# Side-chain swaps in a minibinder against a Streptomyces helix-turn-helix protein

A small site that mixes exposed leucines, a short loop and charges of both signs poses an awkward chemical problem. A binder has to cover the nonpolar surface while accommodating the polar groups right beside it. The target here was a helix-turn-helix domain-containing protein from Streptomyces, and the starting design was a 69-residue helical minibinder. All structures and binding effects described here, however plausible, were computed and not measured.

Target sequence: MPLRTNGGAVRERRLLKGLTIAEFARHAEYSANHVSQIELGHENGGLGFLRAAAEILDCSIEDITEGVVPRRSPSEASTASASTDAA

Starting binder: SEEAERERRILVAYLRNGGPRFVATVERLREAAASGEASDAELAELADRAREIWQSMIDYVAEYRRRQQ

Modelled complex:
Amino acid sequence: MPLRTNGGAVRERRLLKGLTIAEFARHAEYSANHVSQIELGHENGGLGFLRAAAEILDCSIEDITEGVVPRRSPSEASTASASTDAA
Amino acid sequence: SEEAERERRILVAYLRNGGPRFVATVERLREAAASGEASDAELAELADRAREIWQSMIDYVAEYRRRQQ
Repeated sequence: MPLRTNGGAVRERRLLKGLTIAEFARHAEYSANHVSQIELGHENGGLGFLRAAAEILDCSIEDITEGVVPRRSPSEASTASASTDAA
Repeated sequence: SEEAERERRILVAYLRNGGPRFVATVERLREAAASGEASDAELAELADRAREIWQSMIDYVAEYRRRQQ
């Protein structure tokens, strides 16, 4: 199953954390331009990016992956991945 | 609208988090300068990081305003 980065989700979570693209890129060990292109949906980040981003943004990989269903079982579903992102 | 409220909430969060990072970076710069032990490169890096954070907040406010027309 190919993982595809949800660039919009990454951007939103990064903004909610108050991180600039440059700060985020430095922590993830990616270039700022590369992160920008991933956020715009012009490039896919891959698993390595998703792992680093999830750690920095304090979220799960599922929270920043596009349209993969089911990303959690019905018995374990939390209703909004954005709602697990506290400030 | 609800979308406008969400966008405003994200803007506020960005500024509320960015501000303390800016202040902390400026404080690190002041301390490094006062120590007399920081290299020119370390001082420049801290100054560049402070500039990045500040400019990013300015740019995002401008982006937000453009979306609101």

The site comprised R11, E12, L15, L16 and K17 on one target helix, the loop G18 to T20, and A22, E23 and R26 on the next helix. Each mutant carried a single swap in the binder and was compared with the incumbent, the best design up to that point.

## Helix 2 and the leucine patch

The first mutant was E52V. Binder E52, on helix 2, had rested against target A22 and formed a salt bridge with target R26. The variant was predicted to keep roughly the affinity of the incumbent, which stayed in place. Valine made no lasting contact with the target, suggesting that the salt bridge had contributed little, as is common for ion pairs exposed to water.

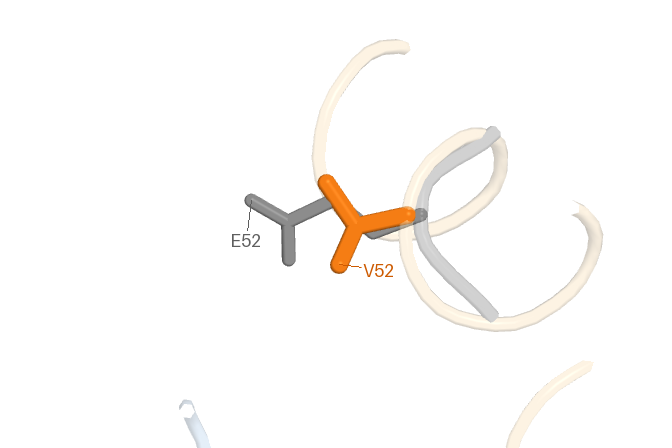
E52V, with no target residue near enough to draw; in the close-ups the old side chain is gray, the new one orange and target residues blue. These views use one predicted model apiece and draw its polar contacts as dashes; the text follows the consensus of the predictions, so the two can differ.

I10K changed a helix 1 isoleucine that had nestled against target E12, L15 and L16. What it did to predicted binding was weaken it severely, and I10 was retained. The mutant could not be placed reliably on the target. Although lysine might in principle pair with E12, it probably put a charge where the leucines needed a nonpolar partner.

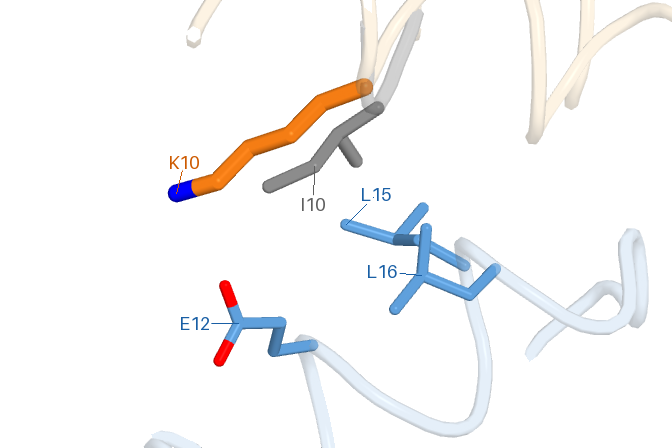
I10K laid onto the incumbent's pose, with target E12, L15 and L16.

Y60H replaced the helix 2 tyrosine that lay against target L15. It counted as a loser for predicted binding and was dropped. No dependable pose emerged, so any explanation is tentative, but the smaller, more polar histidine ring may have been a poor cover for leucine.

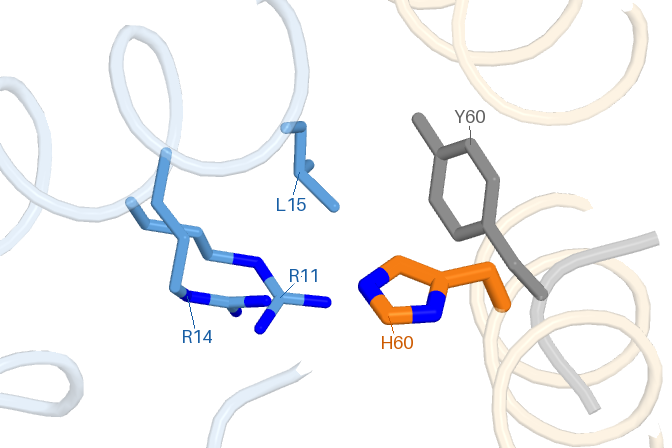
Y60H with target R11, R14 and L15.

E52D shortened by one methylene the glutamate that had reached target A22 and R26. With this swap in place, the binder was predicted to bind more tightly, and the mutant became the incumbent. D52 gave up the old contacts and instead sat against target T20 and hydrogen-bonded to it, while binder R49 came to rest on target R26. The shorter, less flexible side chain appeared to suit the threonine, despite lying near the like charge of target E23.

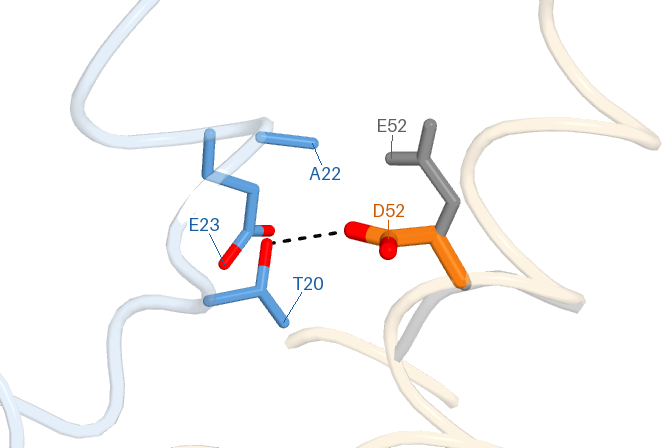
E52D with target T20, A22 and E23, the old binder laid onto the new pose.

## The target's loop and the surrounding positions

G18A added a methyl group to binder G18 on helix 1, which had only grazed the target's own G18. The swap improved modelled binding and was carried forward. A18 still made only glancing contact. Binder A13 loosened from target L16, and binder N17 lost both its hydrogen bond to the L16 backbone and its contact with target K17. The contacts therefore did not explain the gain, though alanine's greater preference for helices may have steadied the binder.

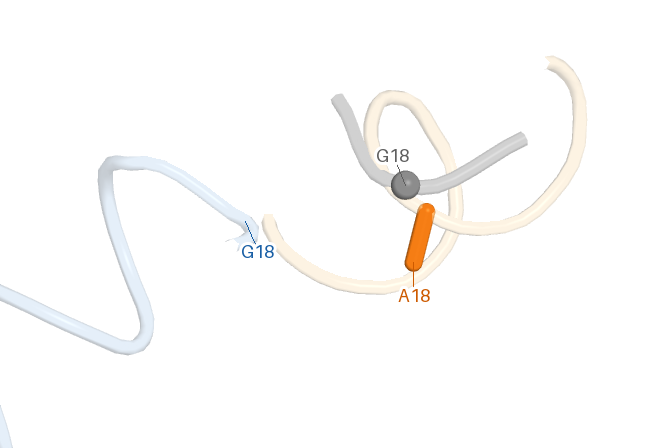
Binder swap G18A with target G18.

R6F put an aromatic ring in place of the helix 1 arginine that formed a salt bridge with target E12. The variant was predicted to lose much affinity and was discarded. F6 merely brushed target E12 and R72, and the return of binder N17 to target L16 and K17 did not compensate. The likely cause was that phenylalanine offered the carboxylate neither a charge nor a hydrogen bond.

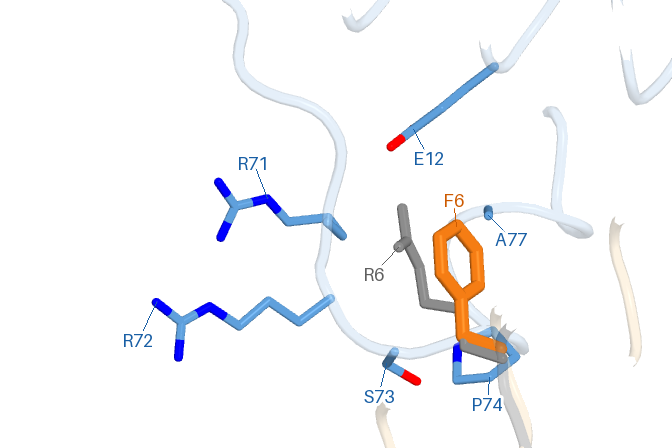
R6F with target E12, R71, R72, S73, P74 and A77, the old binder laid onto the new pose.

R21K altered a helix 1 arginine that hydrogen-bonded to the backbone of target G18 and paired with target E23. Its effect on predicted binding was to leave it about as it was, so R21 stayed. Lysine reproduced both interactions, suggesting that a long side chain with a positive tip was sufficient here.

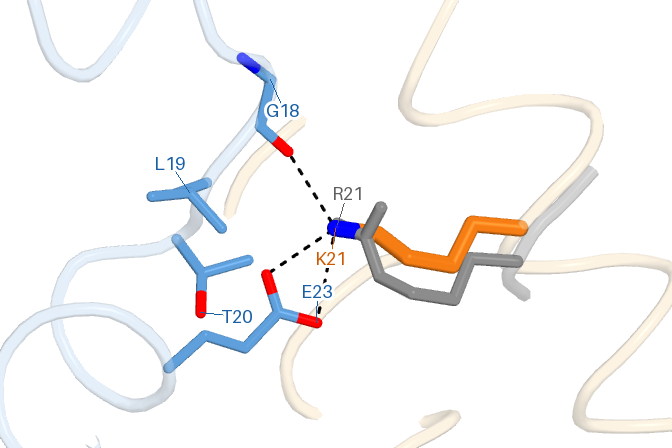
R21K with target G18, L19, T20 and E23.

Y60F removed the hydroxyl from the tyrosine lying on target L15. In the predictions it was a heavy loser for binding, and Y60 was kept. F60 still lay against L15, and binder N17 regained its hydrogen bond to the target L16 backbone. Nothing in these contacts accounted for so large a loss.

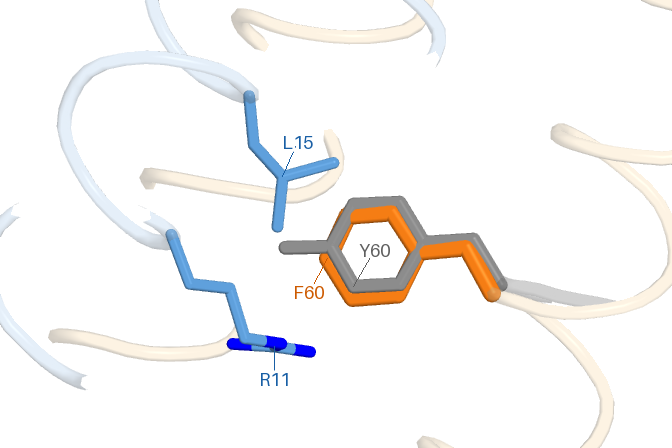
Y60F with target R11 and L15.

A4E introduced a charge near the start of helix 1, where alanine had made no persistent contact with the target. Carrying it, the binder was expected to bind much as before, and the incumbent stood. E4 also stayed clear of the target and presumably faced solvent.

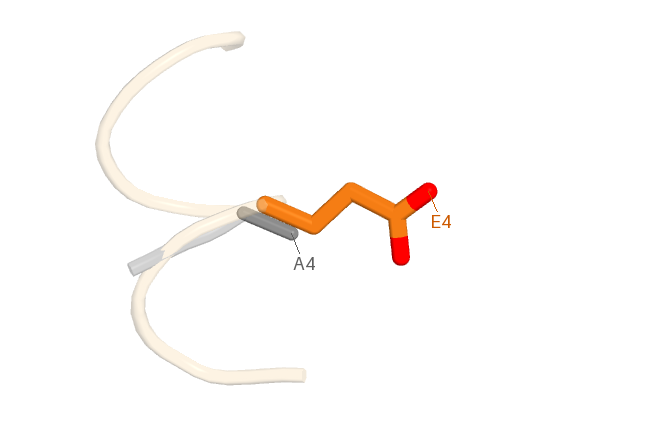
A4E, with no target residue near enough to draw.

## The acidic residues of helix 2

E63G removed the side chain that formed a salt bridge with target R11. This worsened modelled binding, and the swap was rejected. Glycine had no steady contact with the target, although binder N17 returned to target L16 and K17 and binder I53 settled against target E23. The loss could reflect the missing ion pair, glycine's tendency to destabilize helices, or both.

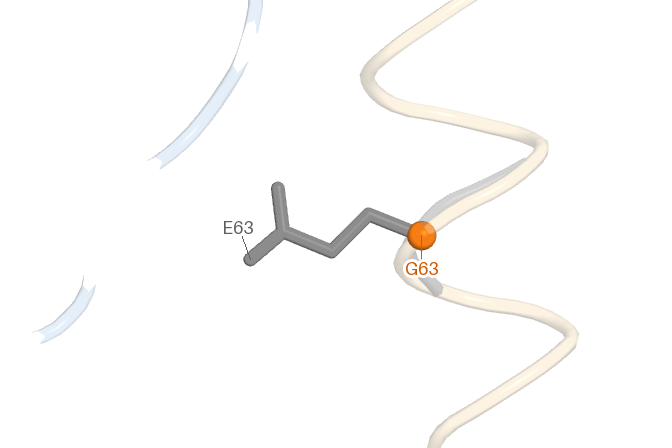
E63G, the old binder laid onto the new pose, with no target residue near enough to draw.

D52Q substituted a longer, neutral amide for the aspartate that touched and hydrogen-bonded to target T20, close to target E23. The variant was predicted to lose a great deal of affinity, and D52 remained. Q52 only skimmed target T20 and A22, while binder A13 and N17 recovered their starting contacts with target L16 and K17. Relief from the nearby like charge apparently did not repay the lost hydrogen bond. Glutamate and valine had also lacked that bond, which pointed to a specific fit of aspartate with T20.

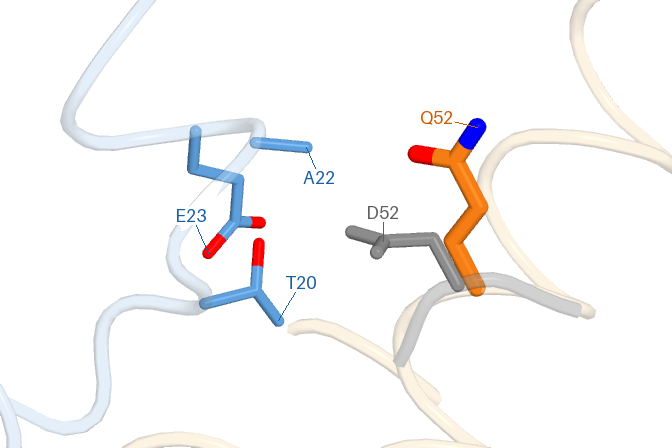
D52Q with target T20, A22 and E23.

## The surface facing target L15 and L16

Y14I placed a branched aliphatic residue on helix 1, where tyrosine had lain across target L15 and G18. What this did to predicted binding was weaken it sharply, and it was not kept. The mutant yielded no trustworthy pose. Because glycine leaves the target backbone exposed, a flat ring may have covered this spot in a way that isoleucine could not.

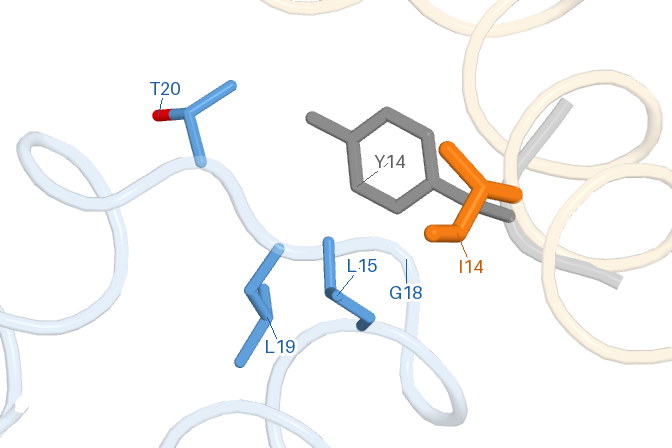
Y14I laid onto the incumbent's pose, with target L15, G18, L19 and T20.

A13T enlarged a helix 1 alanine that, in the incumbent, had only light contact with target L16. It was judged neutral for predicted binding, and A13 stayed. Threonine sat more fully against L16, and binder N17 regained its contacts with target L16 and K17. These additions brought no clear benefit, perhaps because threonine is less suited to a helix.

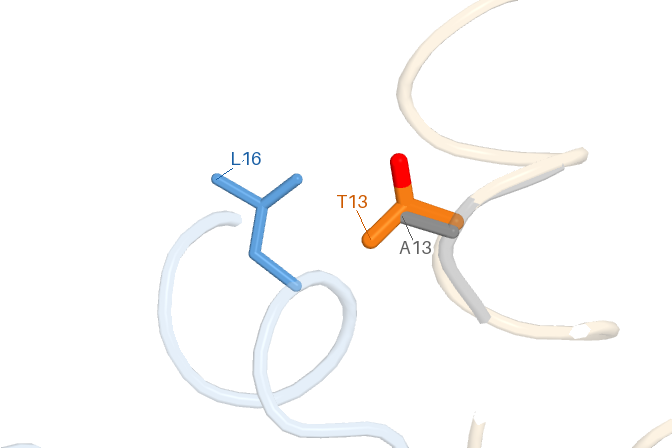
A13T with target L16.

Y14F took the hydroxyl off the ring covering target L15 and G18. Once this swap was made, the binder was predicted to bind more tightly, and the mutant became the incumbent. F14 kept both contacts, binder A13 closed onto target L16, and binder N17 again engaged the target L16 backbone and K17. Those neighboring contacts had also returned with D52Q, so they were unlikely to be the whole reason. Phenylalanine may have preserved the flat fit while avoiding the cost of partly burying a hydroxyl.

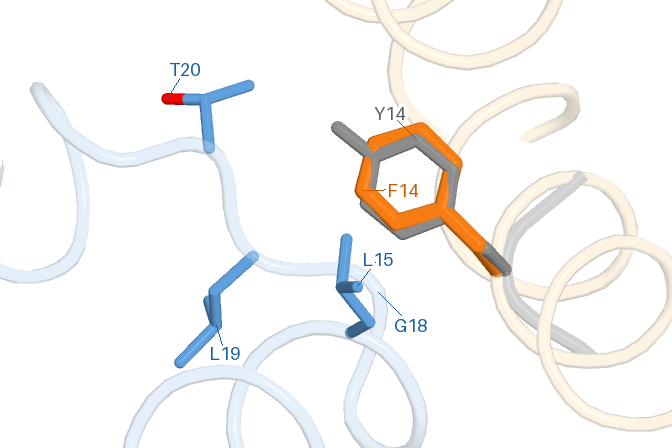
Y14F with target L15, G18, L19 and T20.

F14A then cut the ring over target L15 and G18 back to a methyl group. Modelled binding became far worse, and F14 was retained. As with isoleucine, the binder could not be positioned with confidence, supporting the inference that an aromatic ring here anchored the interface.

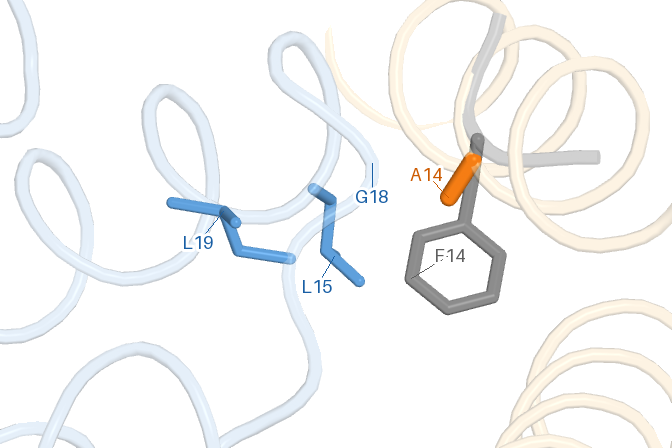
F14A laid onto the incumbent's pose, with target L15, G18 and L19.

Y60M exchanged the tyrosine on target L15 for a flexible, nonpolar chain. The variant was predicted to hold about the incumbent's affinity and did not displace it. M60 maintained the contact with L15, although binder E63 lost its salt bridge to target R11. Neither a ring nor a hydroxyl thus seemed essential at position 60, at least in this later background, and that salt bridge seemed dispensable here. Why methionine was tolerated when phenylalanine was not remained unexplained.

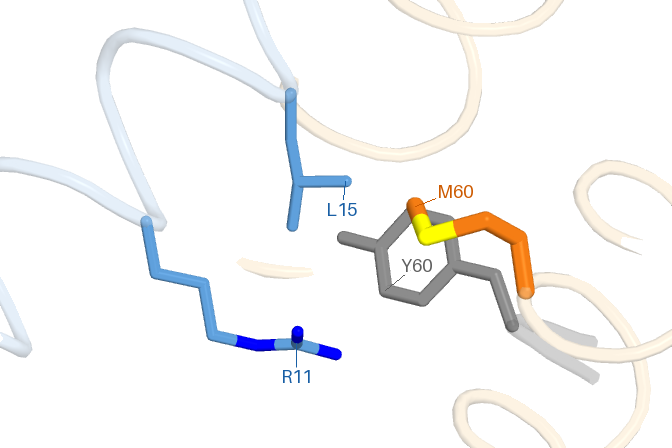
Y60M with target R11 and L15.

## The arginines of helix 1

R6Y replaced the arginine paired with target E12 by a ring bearing a hydrogen-bond donor. The predicted effect was to weaken binding, so R6 stayed. Y6 lay against E12 and hydrogen-bonded to it, while binder R67 came close to the like charge of target R11. The neutral hydrogen bond appeared to replace the salt bridge only in part, consistent with a milder loss than phenylalanine had caused.

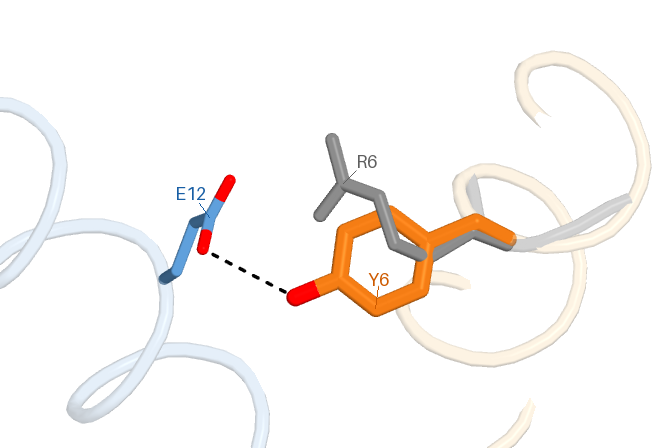
R6Y with target E12, the old binder laid onto the new pose.

R21H shortened the residue that linked the backbone of target G18 with target E23. It was a major loser for predicted binding and was set aside. The binder shifted on the target, leaving H21 against target E12 and binder D52 no longer near E23. Histidine, shorter and mostly uncharged, probably could not make the double connection that arginine and lysine had both made.

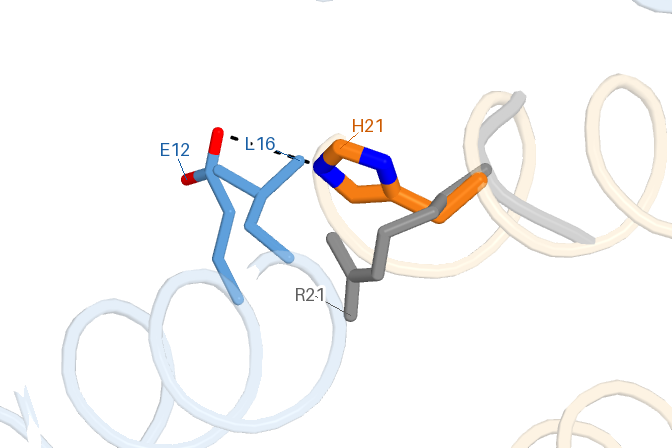
R21H with target E12 and L16, the old binder laid onto the new pose.

R6T put a small polar residue in place of the arginine bridging to target E12. With it, the binder was predicted to bind more loosely, and the incumbent was unchanged. Threonine made no sustained contact with the target. Every replacement tried here had removed the positive charge and fared worse, suggesting that the ion pair mattered.

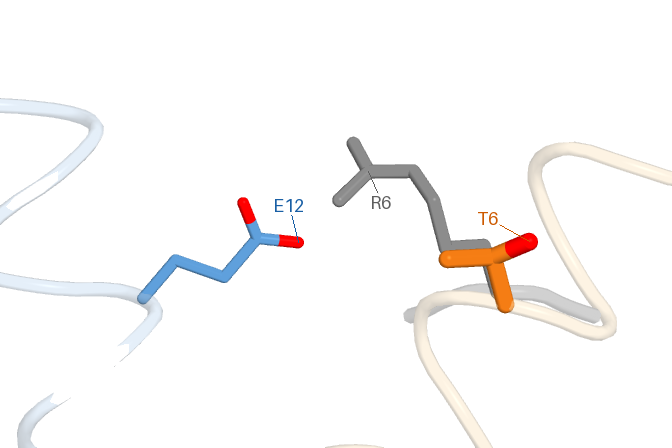
R6T with target E12.

## The resulting interface

The best design overall carried Y14F/G18A/E52D. It was predicted to bind far better than the starting design, and its interface was modelled with confidence.

Final binder: SEEAERERRILVAFLRNAGPRFVATVERLREAAASGEASDAELAELADRARDIWQSMIDYVAEYRRRQQ

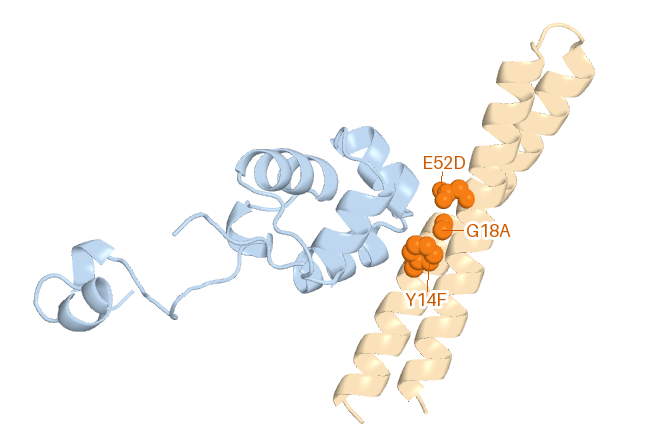
The final complex, with the target in pale blue, the binder in pale orange and the side chains that differ from the start as orange spheres.

The predictions favored a nonpolar center on helix 1, with isoleucine at binder position 10 against target L15 and L16 and an aromatic ring at 14, preferably phenylalanine, over target L15 and G18. Around it they favored arginine at binder position 6 for target E12, arginine or lysine at 21 for the target G18 backbone and E23, and aspartate at 52 for target T20. Tyrosine or methionine served at binder position 60 against target L15. Alanine was preferred to glycine at binder position 18, as was glutamate at 63, possibly for helix stability in both cases, while positions 4 and 13 tolerated the swaps tried.

The changes to avoid, by the same predictions, were a positive charge at binder position 10, loss of the ring at 14, neutral residues at 6 or 21, glutamine at 52, and histidine or phenylalanine at 60. Extra contacts alone were a poor guide, and the modelled gains all came from small adjustments to a side chain.